The target is ADP-ribosyl-(dinitrogen reductase) hydrolase from Pseudomonadota.

Target sequence: MRMFLSPATRQKLARTDHNVTEQEIIQCFANRDRVFLTDTRPEHQTPVPTQWFVSETDYGRKLKVVFICDPASKIVDIKSAYPAAPEVERIYTKYASLLT

Starting nanobody, numbered sequentially along the chain: EVQLVESGGRLVRTGGSLRLSCAASGYTDSIYVDGWFRQAPGKEREVVAAINNKGGSTWYADSVKGRFTISRDNAKNTVYLQMNSLKPEDTAVYYCARSYLDSPDDLGDDDYDYWGQGTQVTVSS

Computed backbone of the complex, before any changes:
Amino acid sequence: MRMFLSPATRQKLARTDHNVTEQEIIQCFANRDRVFLTDTRPEHQTPVPTQWFVSETDYGRKLKVVFICDPASKIVDIKSAYPAAPEVERIYTKYASLLT
Amino acid sequence: EVQLVESGGRLVRTGGSLRLSCAASGYTDSIYVDGWFRQAPGKEREVVAAINNKGGSTWYADSVKGRFTISRDNAKNTVYLQMNSLKPEDTAVYYCARSYLDSPDDLGDDDYDYWGQGTQVTVSS
């Protein structure tokens, strides 16, 4: 997996209310047990769809991760990551199928 | 599950005023930020104003400072956007959104968890 964090994303992840490291995001991708959700609402329509998921770090911290993956380059561009509120985790669990 | 429903968008003349409402359903104990975004045709969606539910701190985009005011009525579970001195460049679909983060400052659309369906504001010359 080739992951990209722009300078703006790195600054955002350092905010107190995010406080997410690149390592934690890598762990969240590795520990994922459900499919990605695609944001198809009109306010999020982009040439490459925004996707998101909820997963855990190796130590059980639950994070929502938001990214775009360009199908041509296969680069995963991280747009945001922050602690998953219970409300967000419930939505993800409701709609995201388990990986077989 | 929280639902957000915007209302109040309409056609107004340049220099006019308009108040948008965003009614939220559902209960939560969480700290959150409600925001107003807008998207004009062919442009990226941009955050206009945001307010948290804890103490009411606010944030405004430079393009609307002094003209728009975000406020909250907790008894009605409703967030408002008062728009004054409207210009043609304010024409857009306005969306309300909720983020389960605690600071309204400089949050982008990828930091928001729930979105309304939008209300059209058109400002004529």
């Amino acid at each position: 997996m080739r992951m990209f964090l722009s300078p703006a994303t790195r600054q955002k992840l350092a905010r107190t209310d995010h406080n997410v490291t690149e390592q934690e995001i890598i762990q969240c991708f590795a520990n994922r047990d459900r499919v990605f959700l695609t944001d198809t609402r009109p306010e999020h329509q982009t040439p490459v769809p925004t996707q998101w998921f909820v997963s855990e770090t190796d130590y059980g911290r639950k994070l929502k991760v938001v990214f775009i993956c360009d199908p041509a380059s296969k680069i995963v561009d991280i747009k945001s990551a922050y602690p998953a509120a219970p409300e967000v985790e419930r939505i993800y669990t409701k709609y995201a199928s388990l990986l077989t | 599950e929280v639902q957000l429903v915007e209302s109040g968008g309409r056609l107004v003349r340049t220099g006019g005023s308009l108040r948008l409402s965003c009614a939220a359903s559902g209960y939560t104990d969480s700290i959150y930020v409600d925001g107003w975004f807008r998207q004009a045709p062919g442009k990226e969606r941009e955050v206009v104003a945001a307010i948290n539910n804890k103490g009411g701190s606010t944030w405004y985009a430079d393009s609307v400072k002094g003209r728009f005011t975000i406020s909250r009525d907790n008894a009605k579970n409703t967030v408002y956007l008062q728009m004054n001195s409207l210009k043609p460049e304010d024409t857009a679909v306005y969306y309300c959104a909720r983020s389960y983060l605690d600071s309204p400052d400089d949050l982008g659309d990828d930091d928001y968890d729930y979105w309304g369906q939008g209300t059209q504001v058109t400002v004529s010359s």

Every structure and outcome here is computed, with nothing measured in a lab.

## Serine at 113

Does D113→S improve the nanobody's fit to the target? No, predicted binding worsens sharply. In the binder's CDR3 loop, D113 forms a salt bridge with target K64, hydrogen-bonds to target Y82 and rests against Y82 and V88. Serine is shorter and uncharged, and the candidate cannot be placed reliably. The starting design remains the baseline.

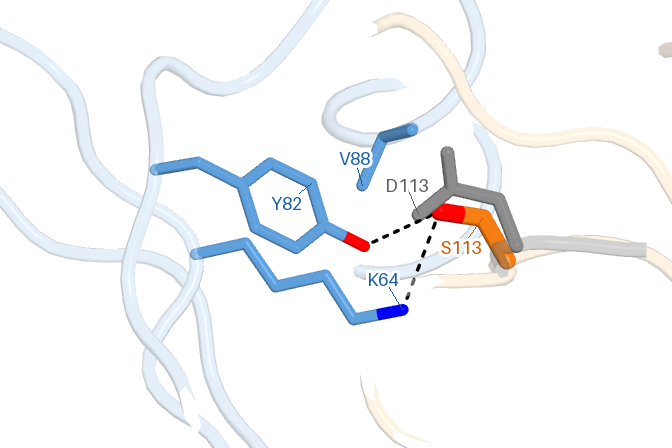
D113→S with the old side chain in gray, the new one in orange, and target K64, Y82 and V88 in blue. The close-ups each come from a single predicted structure, whose polar contacts are dashed; the discussion ignores those that don't recur across predictions.

## Tyrosine at 110

Might D110→Y be expected to weaken binding? No, it is predicted to strengthen it. Tyrosine keeps the aspartate's contacts with target V66 and K79 and also reaches T50, so the ring probably covers this patch more fully. Although binder D109 loses contact with target H44, this candidate becomes the baseline.

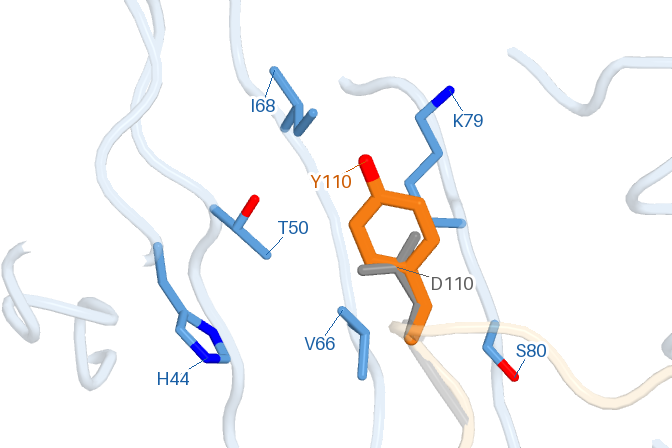
D110→Y beside target T50, V66 and K79.

## Positions 55 and 109

Does G55→S + D109→E leave binding better or worse than the baseline? Better, by prediction, and both mutations carry forward. Binder position 55, in CDR2, makes no lasting target contact with either residue. At 109, aspartate has no steady partner, while the longer glutamate just grazes target H44. The extra reach may help, but neither mutation is tested alone.

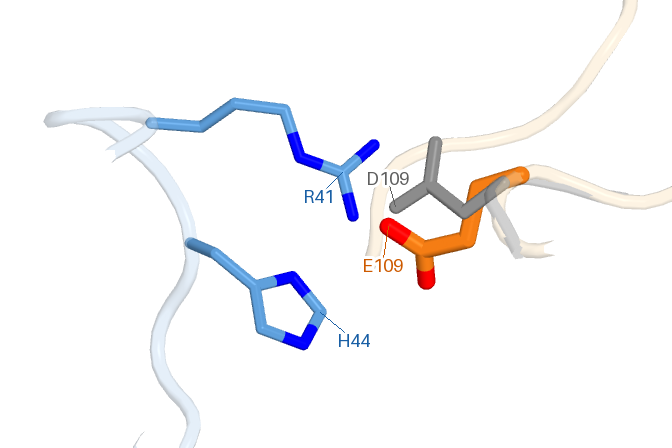
D109→E near target R41 and H44.

## Tyrosine at 101

Is L101→Y bad news for binding? Yes, the predicted loss is large. Leucine sits against target D17 and Y82. Tyrosine keeps both, adds target H18 and P83, and hydrogen-bonds to the backbone of D17 and H18. The binder gains contacts elsewhere too, so the contacts do not explain the drop.

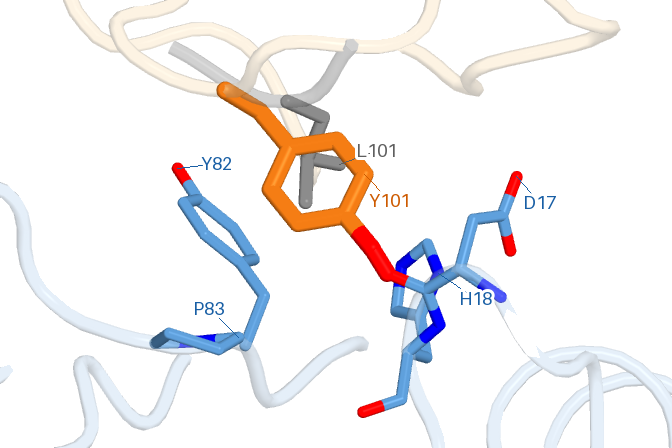
L101→Y among target D17, H18, Y82 and P83.

## Positions 110 and 112

Does Y110→D + Y112→F help, or is it a liability? It is a serious liability for modelled binding. Aspartate at 110 gains a salt bridge with target R41 but gives up T50, while either ring at 112 only brushes target K64 and Y82. Undoing the helpful Y110 is a likely cause, though removing the hydroxyl at 112 may contribute.

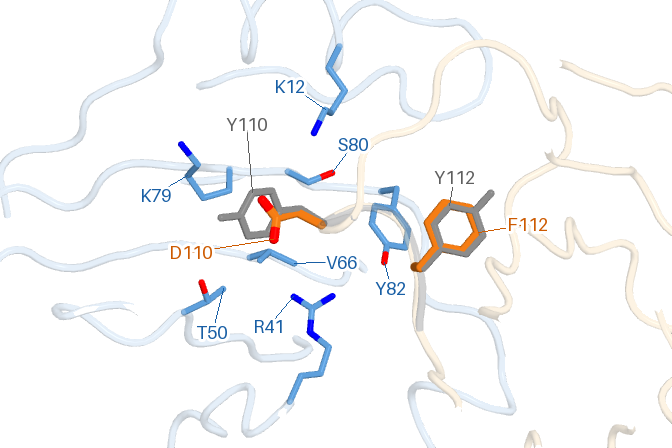
Y110→D + Y112→F with target R41, T50, V66, K79 and Y82.

## Methionine at 114

How does Y114→M stack up against the baseline? It comes out ahead in predicted binding and is kept. Both side chains lie against I91 on a target helix, and binder D111 regains a backbone hydrogen bond to target Y82 that disappeared with G55→S + D109→E. Flexible, nonpolar methionine may fit the isoleucine more comfortably and let CDR3 settle.

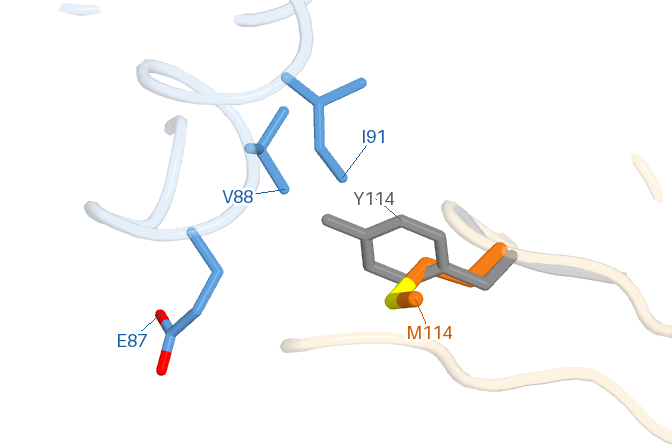
Y114→M beside target E87, V88 and I91.

## Positions 30 and 111

Does S30→F + D111→P make the interface more complementary? No, predicted binding falls steeply, and no convincing complex emerges. In CDR1, S30 hydrogen-bonds to target E87. Binder D111 forms a salt bridge with target K12 and hydrogen-bonds to H18, S80 and, through its backbone, Y82. Neither new side chain can make polar bonds, and proline constrains the backbone, so either mutation could be responsible.

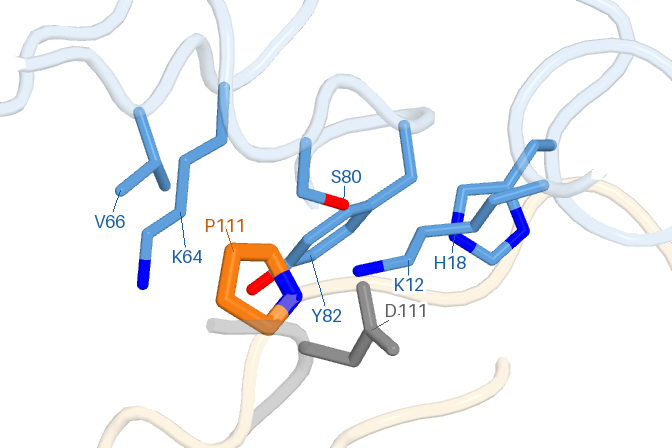
D111→P laid onto the baseline pose, with target K12, H18, S80 and Y82.

## Positions 110 and 113

Should we expect poorer binding from Y110→E + D113→M? Yes, far poorer binding is predicted, with no dependable pose. The binder gives up both the ring that covers target T50, V66 and K79 and the charge that pairs with target K64. Their shares of the damage cannot be separated.

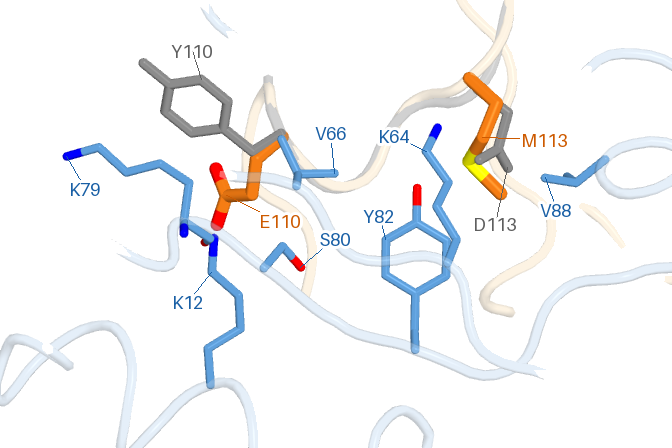
Y110→E + D113→M laid onto the baseline pose, with target K64, V66, K79 and Y82.

## Positions 105 and 110

Is the binder better or worse off with D105→G + Y110→D? Worse, in predicted binding. Binder residue 105 hydrogen-bonds to target R15 through its backbone, which glycine still does. Aspartate at 110 again trades target T50 for a salt bridge with R41. That trade plausibly hurts, and new framework contacts with target P42 and I91 do not rescue the candidate.

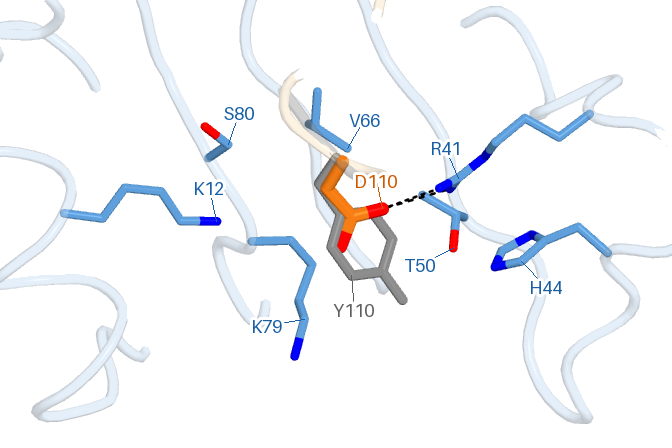
Y110→D near target R41, T50, V66 and K79.

## Tryptophan at 106

Does D106→W spell trouble? Yes, computed binding is much weaker. The aspartate only skims target R15, whereas tryptophan lightly meets target I91 in a shifted pose. Binder E1 loses its salt bridge with target K94, and binder L101 leaves target D17. The bulky ring may be hard to accommodate in the original arrangement.

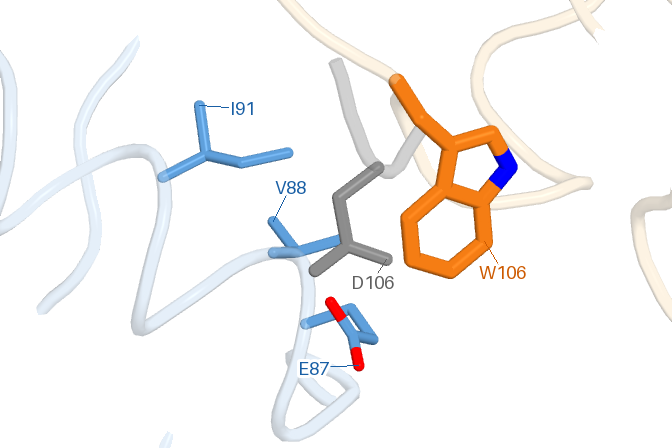
D106→W with the baseline binder laid onto the new pose, near target E87, V88 and I91.

## Lysine at 102

Is D102→K an asset or a liability? Neither: predicted binding is about the same, and the baseline keeps D102. That aspartate lies close to target D17, another negative charge. Lysine removes the pairing but finds no steady partner, which suggests the repulsion costs little.

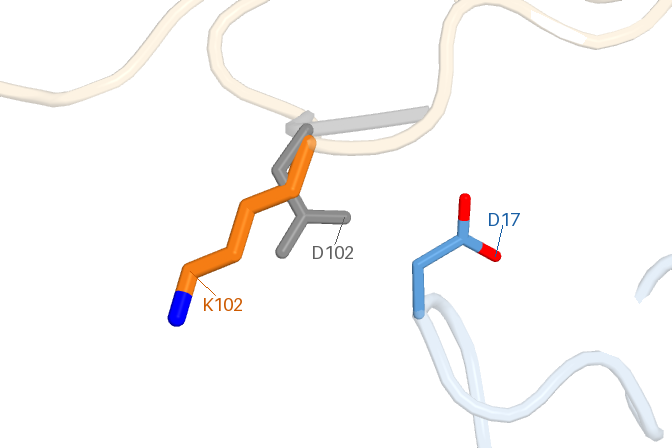
D102→K near target D17.

## Glycine at 113

How does D113→G compare with the baseline? It falls far behind in predicted binding, and its placement is uncertain. Glycine has no side chain to replace the aspartate's contacts with target K64, Y82 and V88, and it may also loosen the loop.

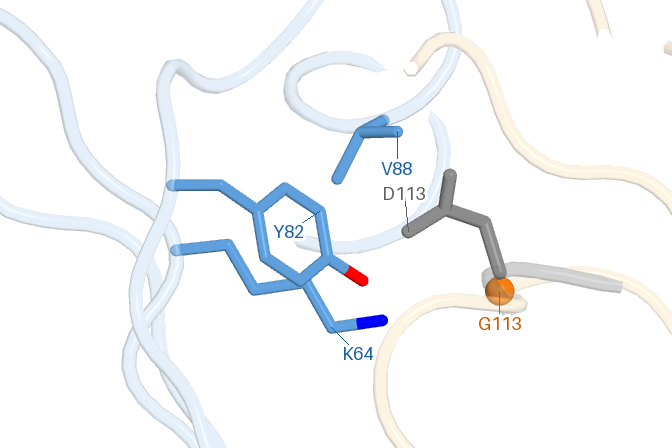
D113→G laid onto the baseline pose, with target K64, Y82 and V88.

## Serine at 110

Does Y110→S give a better match to the target? No, modelled binding worsens greatly. Serine gains a hydrogen bond to target K12 and still touches K79, but loses T50 and V66. Binder M114 also slips off target I91. One small polar group seems a poor substitute for the ring's broad surface.

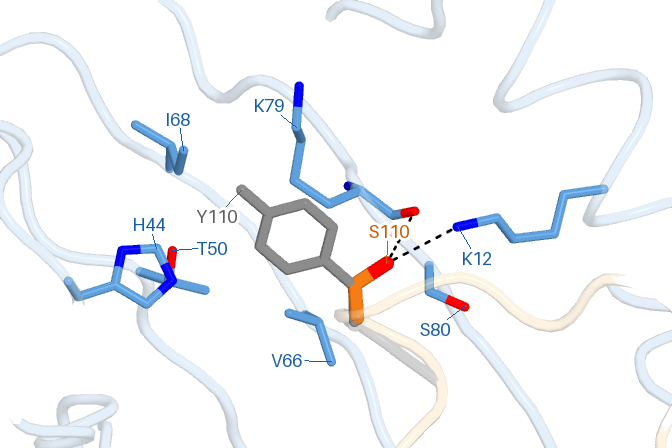
Y110→S beside target K12, T50, V66 and K79.

## Positions 106 and 109

Might D106→E + E109→N bind more poorly? Yes, much poorer binding is expected, and no clear pose is found. In the current baseline, binder E109 lies against target H44 and hydrogen-bonds to it, while binder D106 hardly reaches target R15. The shorter, neutral asparagine may lose the histidine, or the loop may resist a longer residue at 106.

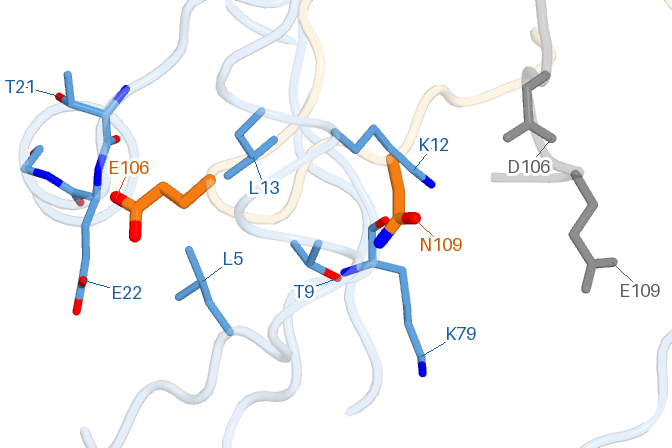
D106→E + E109→N laid onto the baseline pose, with target residues including K12, L13 and K79.

## Phenylalanine at 113

Where does D113→F leave the binder relative to the baseline? Much worse off in predicted binding, with no trustworthy placement. Phenylalanine offers nonpolar surface for target Y82 and V88, but cannot reproduce the salt bridge to K64 or the hydrogen bond to Y82. With small and large replacements both faring badly, the carboxylate is probably what matters.

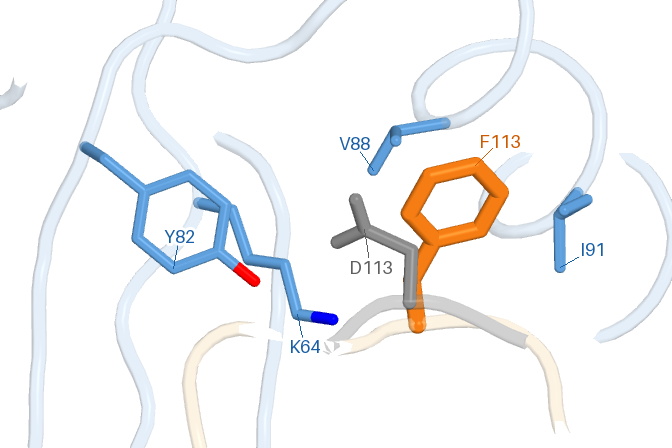
D113→F laid onto the baseline pose, with target K64, Y82, V88 and I91.

## Arginine at 111

Is D111→R bad news for the binder? Yes, predicted binding drops heavily, leaving no reliable complex. The aspartate pairs with target K12 and hydrogen-bonds to H18 and S80. Arginine would put a long, positive side chain next to that lysine, probably causing both repulsion and crowding.

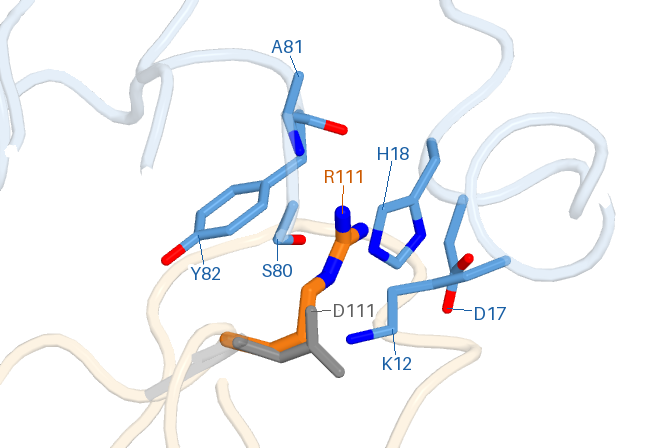
D111→R laid onto the baseline pose, with target K12, H18, S80 and Y82.

## What this target wants

The best design in the series carries G55→S + D109→E + D110→Y + Y114→M. Its interface is modelled with confidence, and it is predicted to bind far better than the start.

Final sequence: EVQLVESGGRLVRTGGSLRLSCAASGYTDSIYVDGWFRQAPGKEREVVAAINNKSGSTWYADSVKGRFTISRDNAKNTVYLQMNSLKPEDTAVYYCARSYLDSPDDLGEYDYDMWGQGTQVTVSS

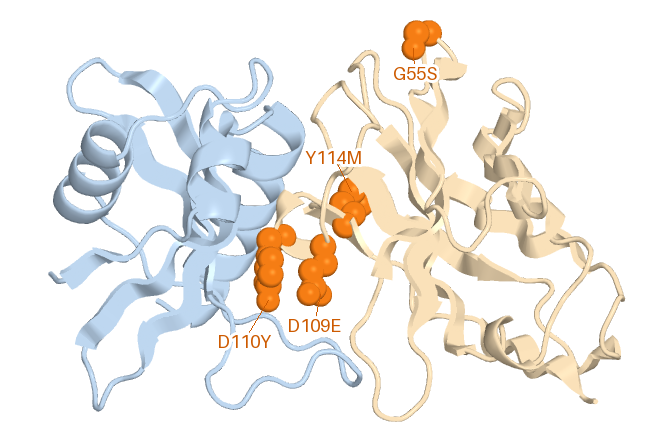
The final complex, with the target in pale blue, the binder in pale orange and the side chains that differ from the start as orange spheres.

The predictions favor a CDR3 anchored by two aspartates, D111 facing target K12, H18 and S80, and D113 facing target K64 and Y82. Around them, they favor tyrosine at 110 across target T50, V66 and K79, methionine at 114 against target I91, and leucine over tyrosine at 101. Glutamate at 109 reaches target H44, though its benefit is seen only together with binder S55. Binder T28 and S30 add hydrogen bonds to target E87.

The predictions argue against replacing either anchoring aspartate, putting a small or acidic residue at 110, or adding bulk at 106. Reversing the charge at 102 makes little difference. Extra contacts alone are a poor guide, since several candidates gain a hydrogen bond or salt bridge and are still predicted to bind worse.